# A nanobody at a polar and oily site on an NTF2-family protein

The target, a nuclear transport factor 2 family protein from Oscillospiraceae, posed a problem of mixed chemistry. Its site set arginines, carboxylates and backbone polar groups among aromatic and aliphatic side chains. A binder had to cover the oily surface while finding partners for the polar groups it shielded from water.

Target sequence: MHDILLAREKQFFVRVYTSDRSWLETVLHRDFLECGSSGRLFGREDTIQSLLALTGDRDITIYNYRCSALGPGCWLVNYMTGMGEDWYYRTSIWVGQAAPQLRFHQASRLVKRGMPTTY

Starting nanobody: QVQLQESGGGLVQPGGSLTLSCAASGYTSDIFEFGWFRQAPGKENEGVAAITVSSGYTTYADSVKGRFTISRDNAKDTVYLRMNSLKPEDTAIYYCASTDDASIHYGAYVYWGQGTQVTVSS

All structures and changes in binding described here were computed, not measured. Residues are numbered sequentially along each chain, not by an antibody scheme. Each mutant was built on the baseline, the best design up to that point, and every substitution was in the binder.

## The CDR3 loop and its surroundings

The first mutant combined A102H and Y106D in CDR3. Ala102 had packed on target Tyr88 and hydrogen-bonded through its backbone to Ser37 and Arg90. Tyr106 had lain against target Phe13, Ile60, Thr81, Met83, Tyr88 and Arg90, with hydrogen bonds to Arg58, Thr81 and Arg90. What the pair did was boost predicted binding, and it became the baseline.

His102 packed on and hydrogen-bonded to both Ser37 and Tyr88 of the target. Asp106 gave up most of the tyrosine's packing but kept the Arg58 and Ile60 contacts and formed a salt bridge with Arg90. Better polar pairing may have outweighed the lost surface, though neither substitution could be credited alone.

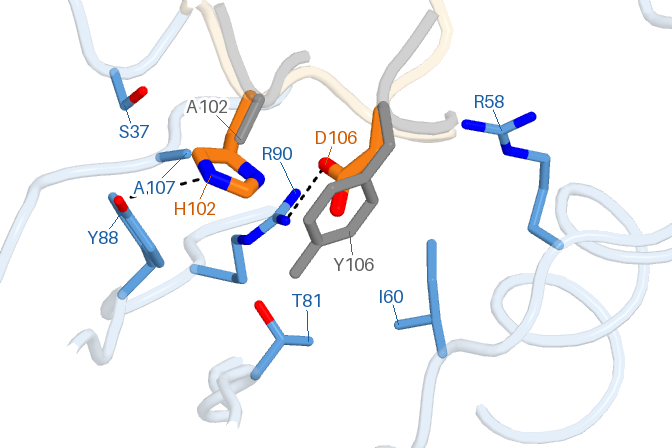
A102H and Y106D near target Ser37, Arg58, Tyr88 and Arg90, with old side chains gray, new ones orange and target residues blue. These views use one predicted model apiece and draw its polar contacts as dashes; some don't hold up in repeat predictions, and the text doesn't count them.

Next came I104F with G107R. Ile104 had nestled against target Phe12, Glu34, Leu102 and His105, its backbone hydrogen-bonded to Glu34, while Gly107 only grazed Ser50, Leu54 and Arg58. With these installed, the nanobody was predicted to be a far inferior binder. No reliable complex emerged. The phenyl ring may have overfilled its niche, or the arginine may have been repelled by target Arg58.

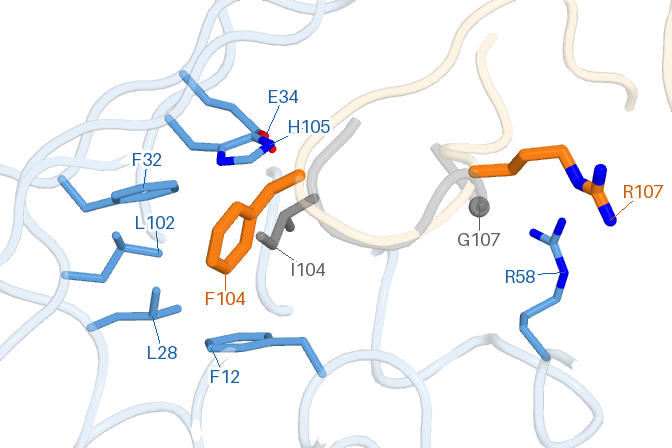
I104F and G107R with target Phe12, Glu34, Arg58, Leu102 and His105.

S103H replaced a serine whose backbone hydrogen-bonded to target Arg90. The binder bearing it was expected to engage the target much less tightly than the baseline did, and could not be placed with confidence. A backbone bond needs no particular side chain, so the likelier trouble was a lack of room for the ring.

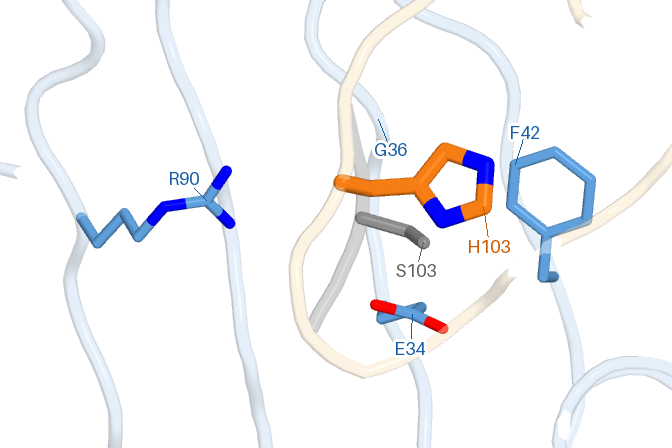
S103H with target Glu34, Gly36, Phe42 and Arg90.

## From Arg40 to Arg109 on the target

D101V was paired with Y111W. Asp101 had packed on target Gly36, Ser38, Arg40 and Phe42, hydrogen-bonded to the Ser37–Ser38 loop and formed a salt bridge with Arg40. Tyr111 had hydrogen-bonded to the same arginine. Predicted binding deteriorated sharply, leaving no credible arrangement of the two proteins. Valine lacks the carboxylate and tryptophan the hydroxyl, so either could have undone the polar network.

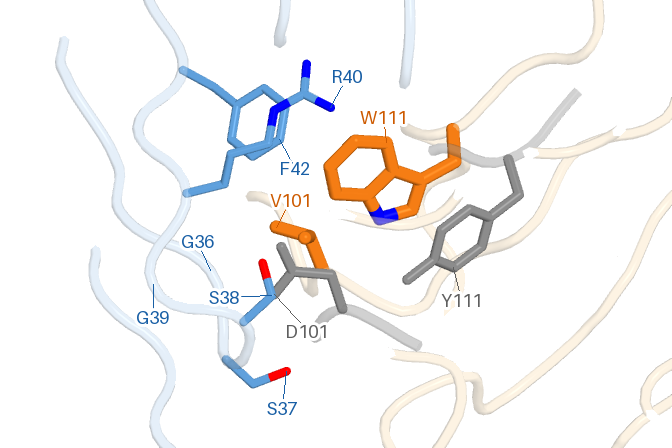
D101V and Y111W with target Gly36, Ser37, Ser38, Arg40 and Phe42.

In CDR1, D30E lengthened an aspartate that formed a salt bridge with target Arg109. This mutant's computed binding paralleled that of the baseline, which stayed in place. Glu30 kept the bridge but came near the like charge of target Asp86, and the extra reach apparently offered no net gain.

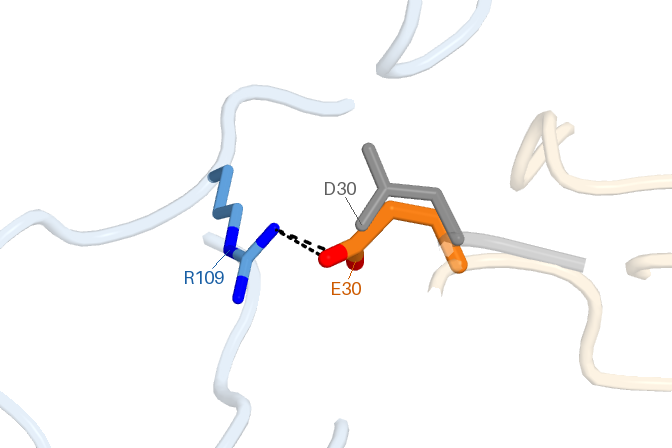
D30E with target Arg109.

V110I and Y111L altered the valine resting on target Arg40 and Phe42 and the tyrosine bonded to Arg40. Together they greatly reduced predicted binding, and the modelled complex was uncertain. Leucine could not supply the tyrosine's hydrogen bond, and isoleucine may have fitted poorly, but their effects were not separable.

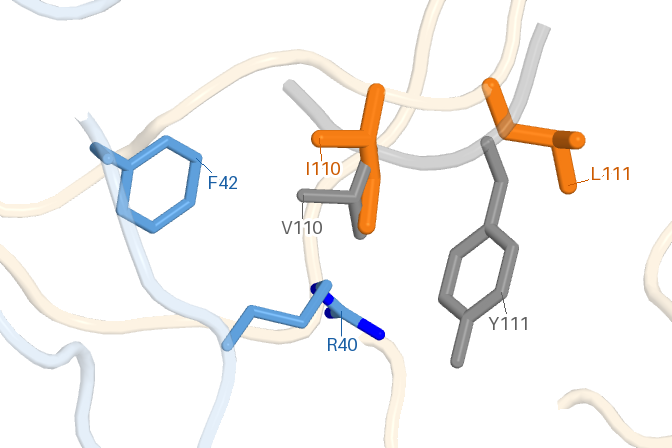
V110I and Y111L with target Arg40 and Phe42.

D100Y and I104Y changed an aspartate salt-bridged to target Arg40 and the isoleucine lying against target Phe12, Glu34, Leu102 and His105. With both installed, the design was expected to be a much poorer binder. It had no dependable binding geometry, perhaps because one tyrosine removed a charge pair and the other crowded the niche.

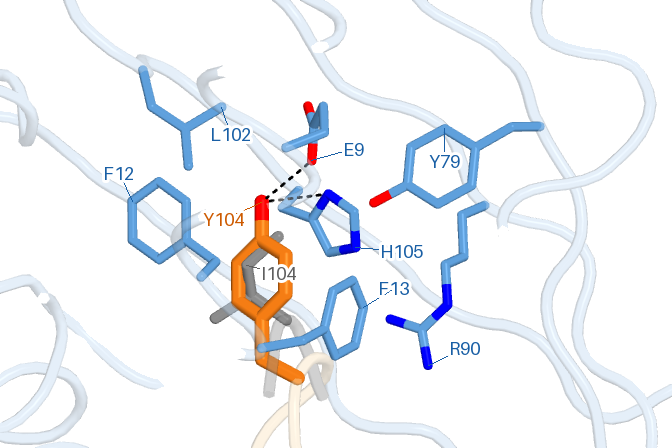
I104Y with target Phe12, Phe13, Tyr79, Leu102 and His105.

D100E and V110I each added one carbon, to the aspartate paired with target Arg40 and to the valine on Arg40 and Phe42. The binder bearing them was predicted to hold the target far less tightly than the baseline did, and its position was left unresolved. Charge was conserved, which suggested that shape mattered at one or both positions.

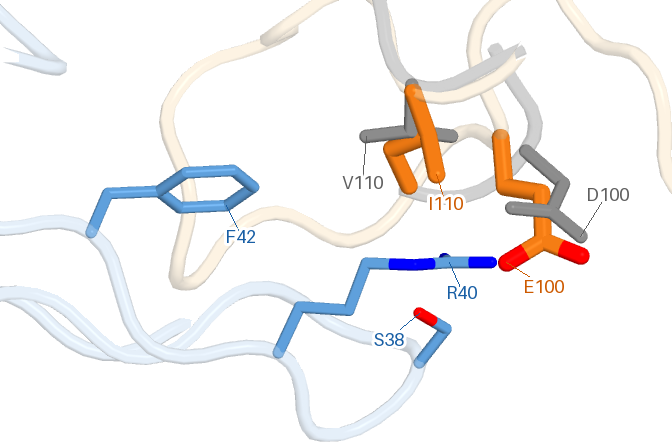
D100E and V110I, laid onto the earlier design's pose, with target Ser38, Arg40 and Phe42.

## Around target Phe42

S103T and G107S modified the serine whose backbone bonded to target Arg90 and the glycine skirting Ser50, Leu54 and Arg58. Predicted binding held about steady, and the baseline was retained. Thr103 kept the backbone bond and added packing on target Glu34 and Phe42, while Ser107 made only glancing contact. Binder His105 lost its hydrogen bond to target Ser50, so small gains and losses may have cancelled.

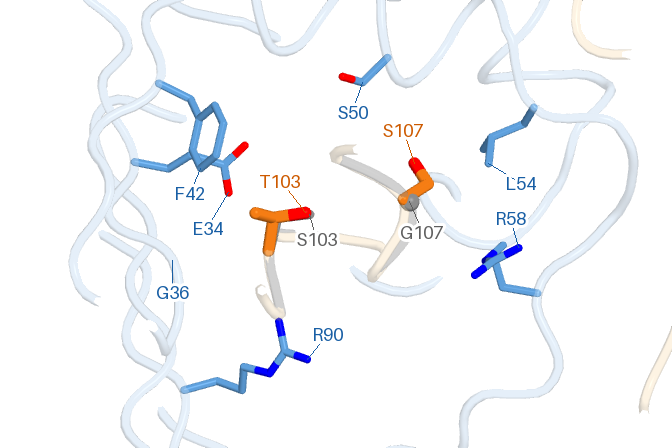
S103T and G107S with target Glu34, Phe42, Ser50, Arg58 and Arg90.

V110M, on its own, replaced the valine that packed on target Arg40 and Phe42. In the predictions it underperformed the baseline by a wide margin. Methionine touched the same residues, although binder Asp101 stopped packing on Arg40. These contacts did not account for so large a loss.

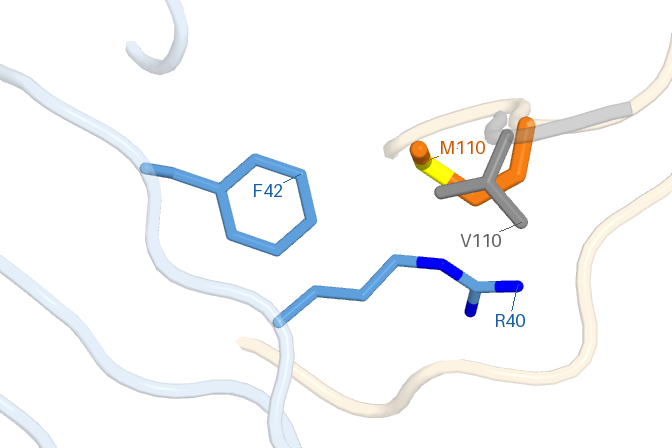
V110M with target Arg40 and Phe42.

D101N and Y111F took the charge from the aspartate that engaged the target's Ser37–Ser38 loop and Arg40, and the hydroxyl from the tyrosine bonded to Arg40. Their effect was a steep drop in computed binding, with no trustworthy model of the complex. Both shapes were nearly preserved, so the loss of one or both polar groups was the probable cause.

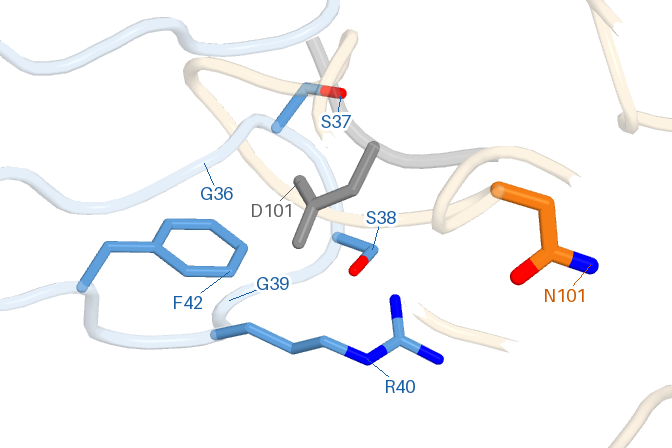
D101N, laid onto the earlier design's pose, with target Ser37, Ser38, Arg40 and Phe42.

A108L enlarged an alanine that packed on target Phe42. With leucine installed, the nanobody was predicted to be a superior binder, and it became the new baseline. Leu108 spanned target Phe42 and Ser50, plausibly covering surface that a methyl group had left open. Binder Asp100 also gained a backbone hydrogen bond to target Ser38, and Asp101 traded a bond to Ser38 for one to the backbone of Arg40.

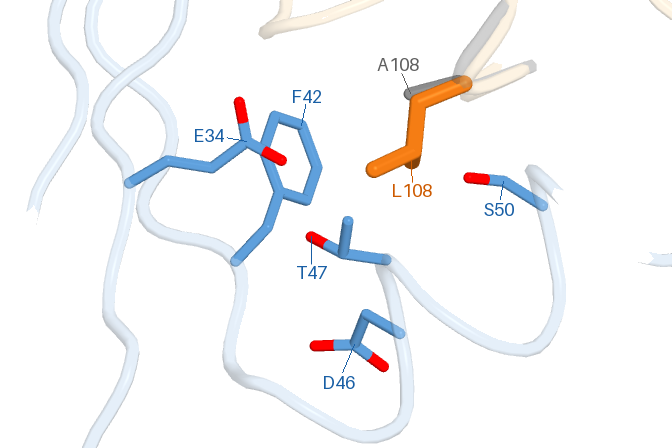
A108L with target Phe42, Asp46, Thr47 and Ser50.

S54D, in CDR2, came with V110P. Ser54 had only brushed target Met83, while Val110 lay on Arg40 and Phe42. The binder bearing both was expected to engage less tightly than the baseline did. Asp54 sat near the like charge of target Asp86, Pro110 lost Phe42, and binder Asp101 lost its bond to the target Arg40 backbone. Repulsion, poorer packing or both probably outweighed a new contact between binder Leu108 and target Asp46.

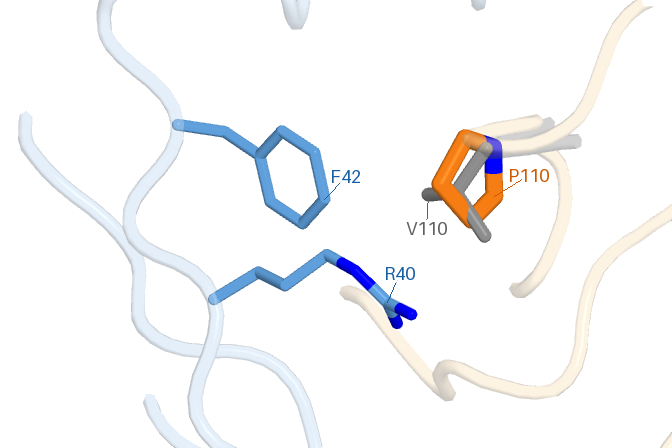
V110P with target Arg40 and Phe42.

## The target's Ser37 loop and Arg90 region

D101Q acted alone on the aspartate that hydrogen-bonded to the backbone of target Ser37, Ser38 and Arg40 and formed a salt bridge with Arg40. Modelled binding deteriorated severely, and no convincing complex was found. Together with the valine and asparagine mutants, this suggested that the loop needed a short, charged hydrogen-bond acceptor.

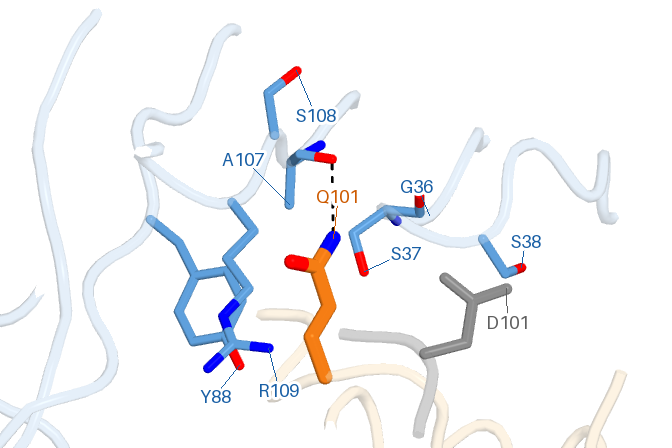
D101Q with target Gly36, Ser37, Ser38 and Tyr88.

S103Y put an aromatic ring on the serine bonded through its backbone to target Arg90. Its predicted binding fell far below the baseline's, and its placement was unreliable. Since threonine had been accommodated here and histidine had not, limited space was the simplest explanation.

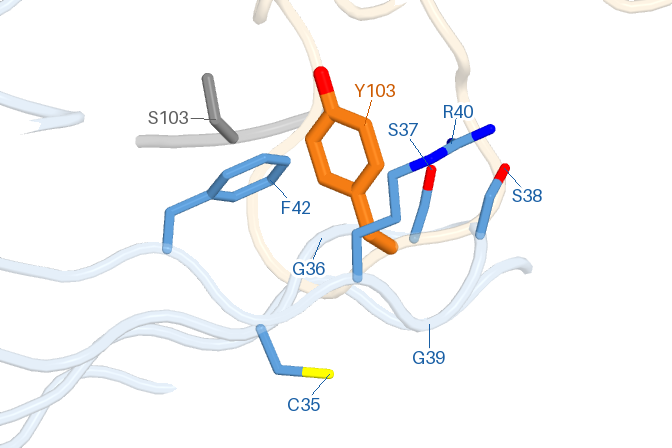
S103Y, laid onto the earlier design's pose, with target Gly36, Ser37, Arg40 and Phe42.

I104V was combined with H105F. Ile104 had packed on target Phe12, Glu34, Leu102 and His105. The binder's own His105 had packed on target Ser50 and Leu51, hydrogen-bonding to Ser50 and, through its backbone, to Arg58. The pair reduced predicted binding.

Val104 no longer reached target Leu102. Phe105 added packing on target Phe12, Thr47 and Leu54 but lost the Ser50 hydrogen bond, and the bonds that had arrived with A108L reverted. The broader oily contact apparently failed to repay these losses.

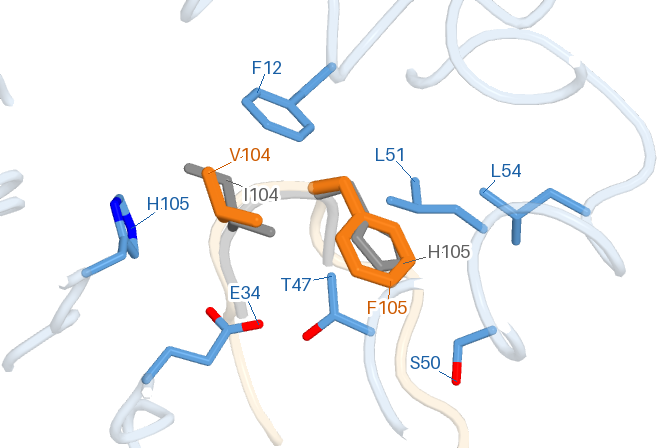
I104V and H105F with target Phe12, Glu34, Thr47, Ser50, Leu51 and Leu54.

H102N and D106E changed the histidine that engaged target Ser37 and Tyr88 and the aspartate that contacted Arg58, Ile60 and Arg90. With these installed, the design was predicted to be a far weaker binder. Asn102 kept a backbone bond to target Ser37 and its packing on Tyr88, and bonded to Arg90, but lost the Tyr88 hydrogen bond. Glu106 made no stable contact, and binder Asp100 and Asp101 each lost a bond to target Ser38. The longer acid may have been unable to sit where aspartate had, though the asparagine could have shared the blame.

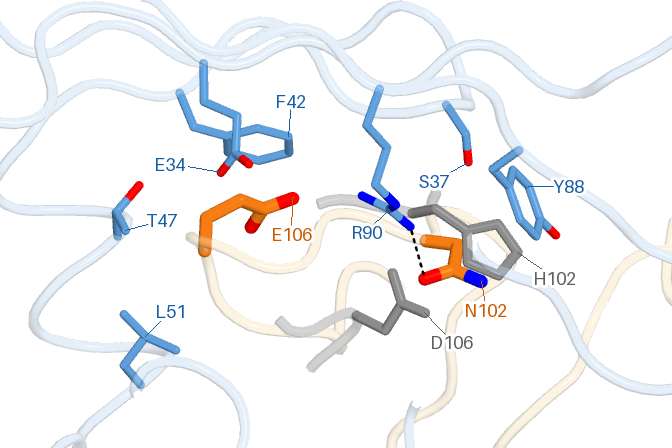
H102N and D106E with target Ser37, Leu51, Tyr88 and Arg90.

## What the site asked of a binder

The best design carried A102H, Y106D and A108L. It was predicted to bind far better than the starting nanobody, with a confidently modelled interface.

Final nanobody: QVQLQESGGGLVQPGGSLTLSCAASGYTSDIFEFGWFRQAPGKENEGVAAITVSSGYTTYADSVKGRFTISRDNAKDTVYLRMNSLKPEDTAIYYCASTDDHSIHDGLYVYWGQGTQVTVSS

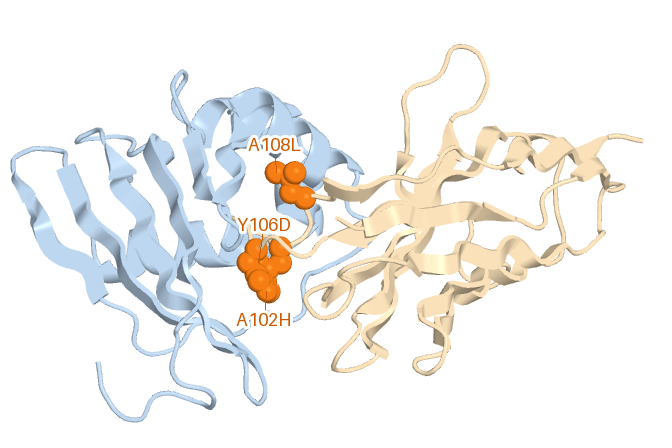
The whole final complex, with the target pale blue, the binder pale orange and the side chains that differ from the start as orange spheres.

The predictions favored a CDR3 that met the target's arginines with short acids: Asp100 and Asp101 at Arg40, and Asp106 at Arg90. The evidence was most direct for Asp101, which also gripped the target's Ser37 loop. Polar rings completed the network, with binder His102 at target Ser37 and Tyr88, His105 at Ser50, and Tyr111 at Arg40, although none was varied alone. Outside CDR3, binder Asp30 and Glu33 paired with target Arg109 and Arg58, and Tyr57 and Thr59 met the target loop from Thr55 to Asp59.

For packing, the predictions favored aliphatic side chains of matched size in the binder: isoleucine at 104 against target Phe12 and Leu102, leucine at 108 across Phe42 and Ser50, and valine at 110 on Arg40 and Phe42. Small residues suited positions 103 and 107. The predictions argued against rings at 103, neutral replacements for Asp101 and methionine at 110. Less certainly, because the substitutions came in pairs, they disfavored aromatics at 104, longer acids at 100 or 106, loss of the Tyr111 hydroxyl, and an acid at 54 facing target Asp86.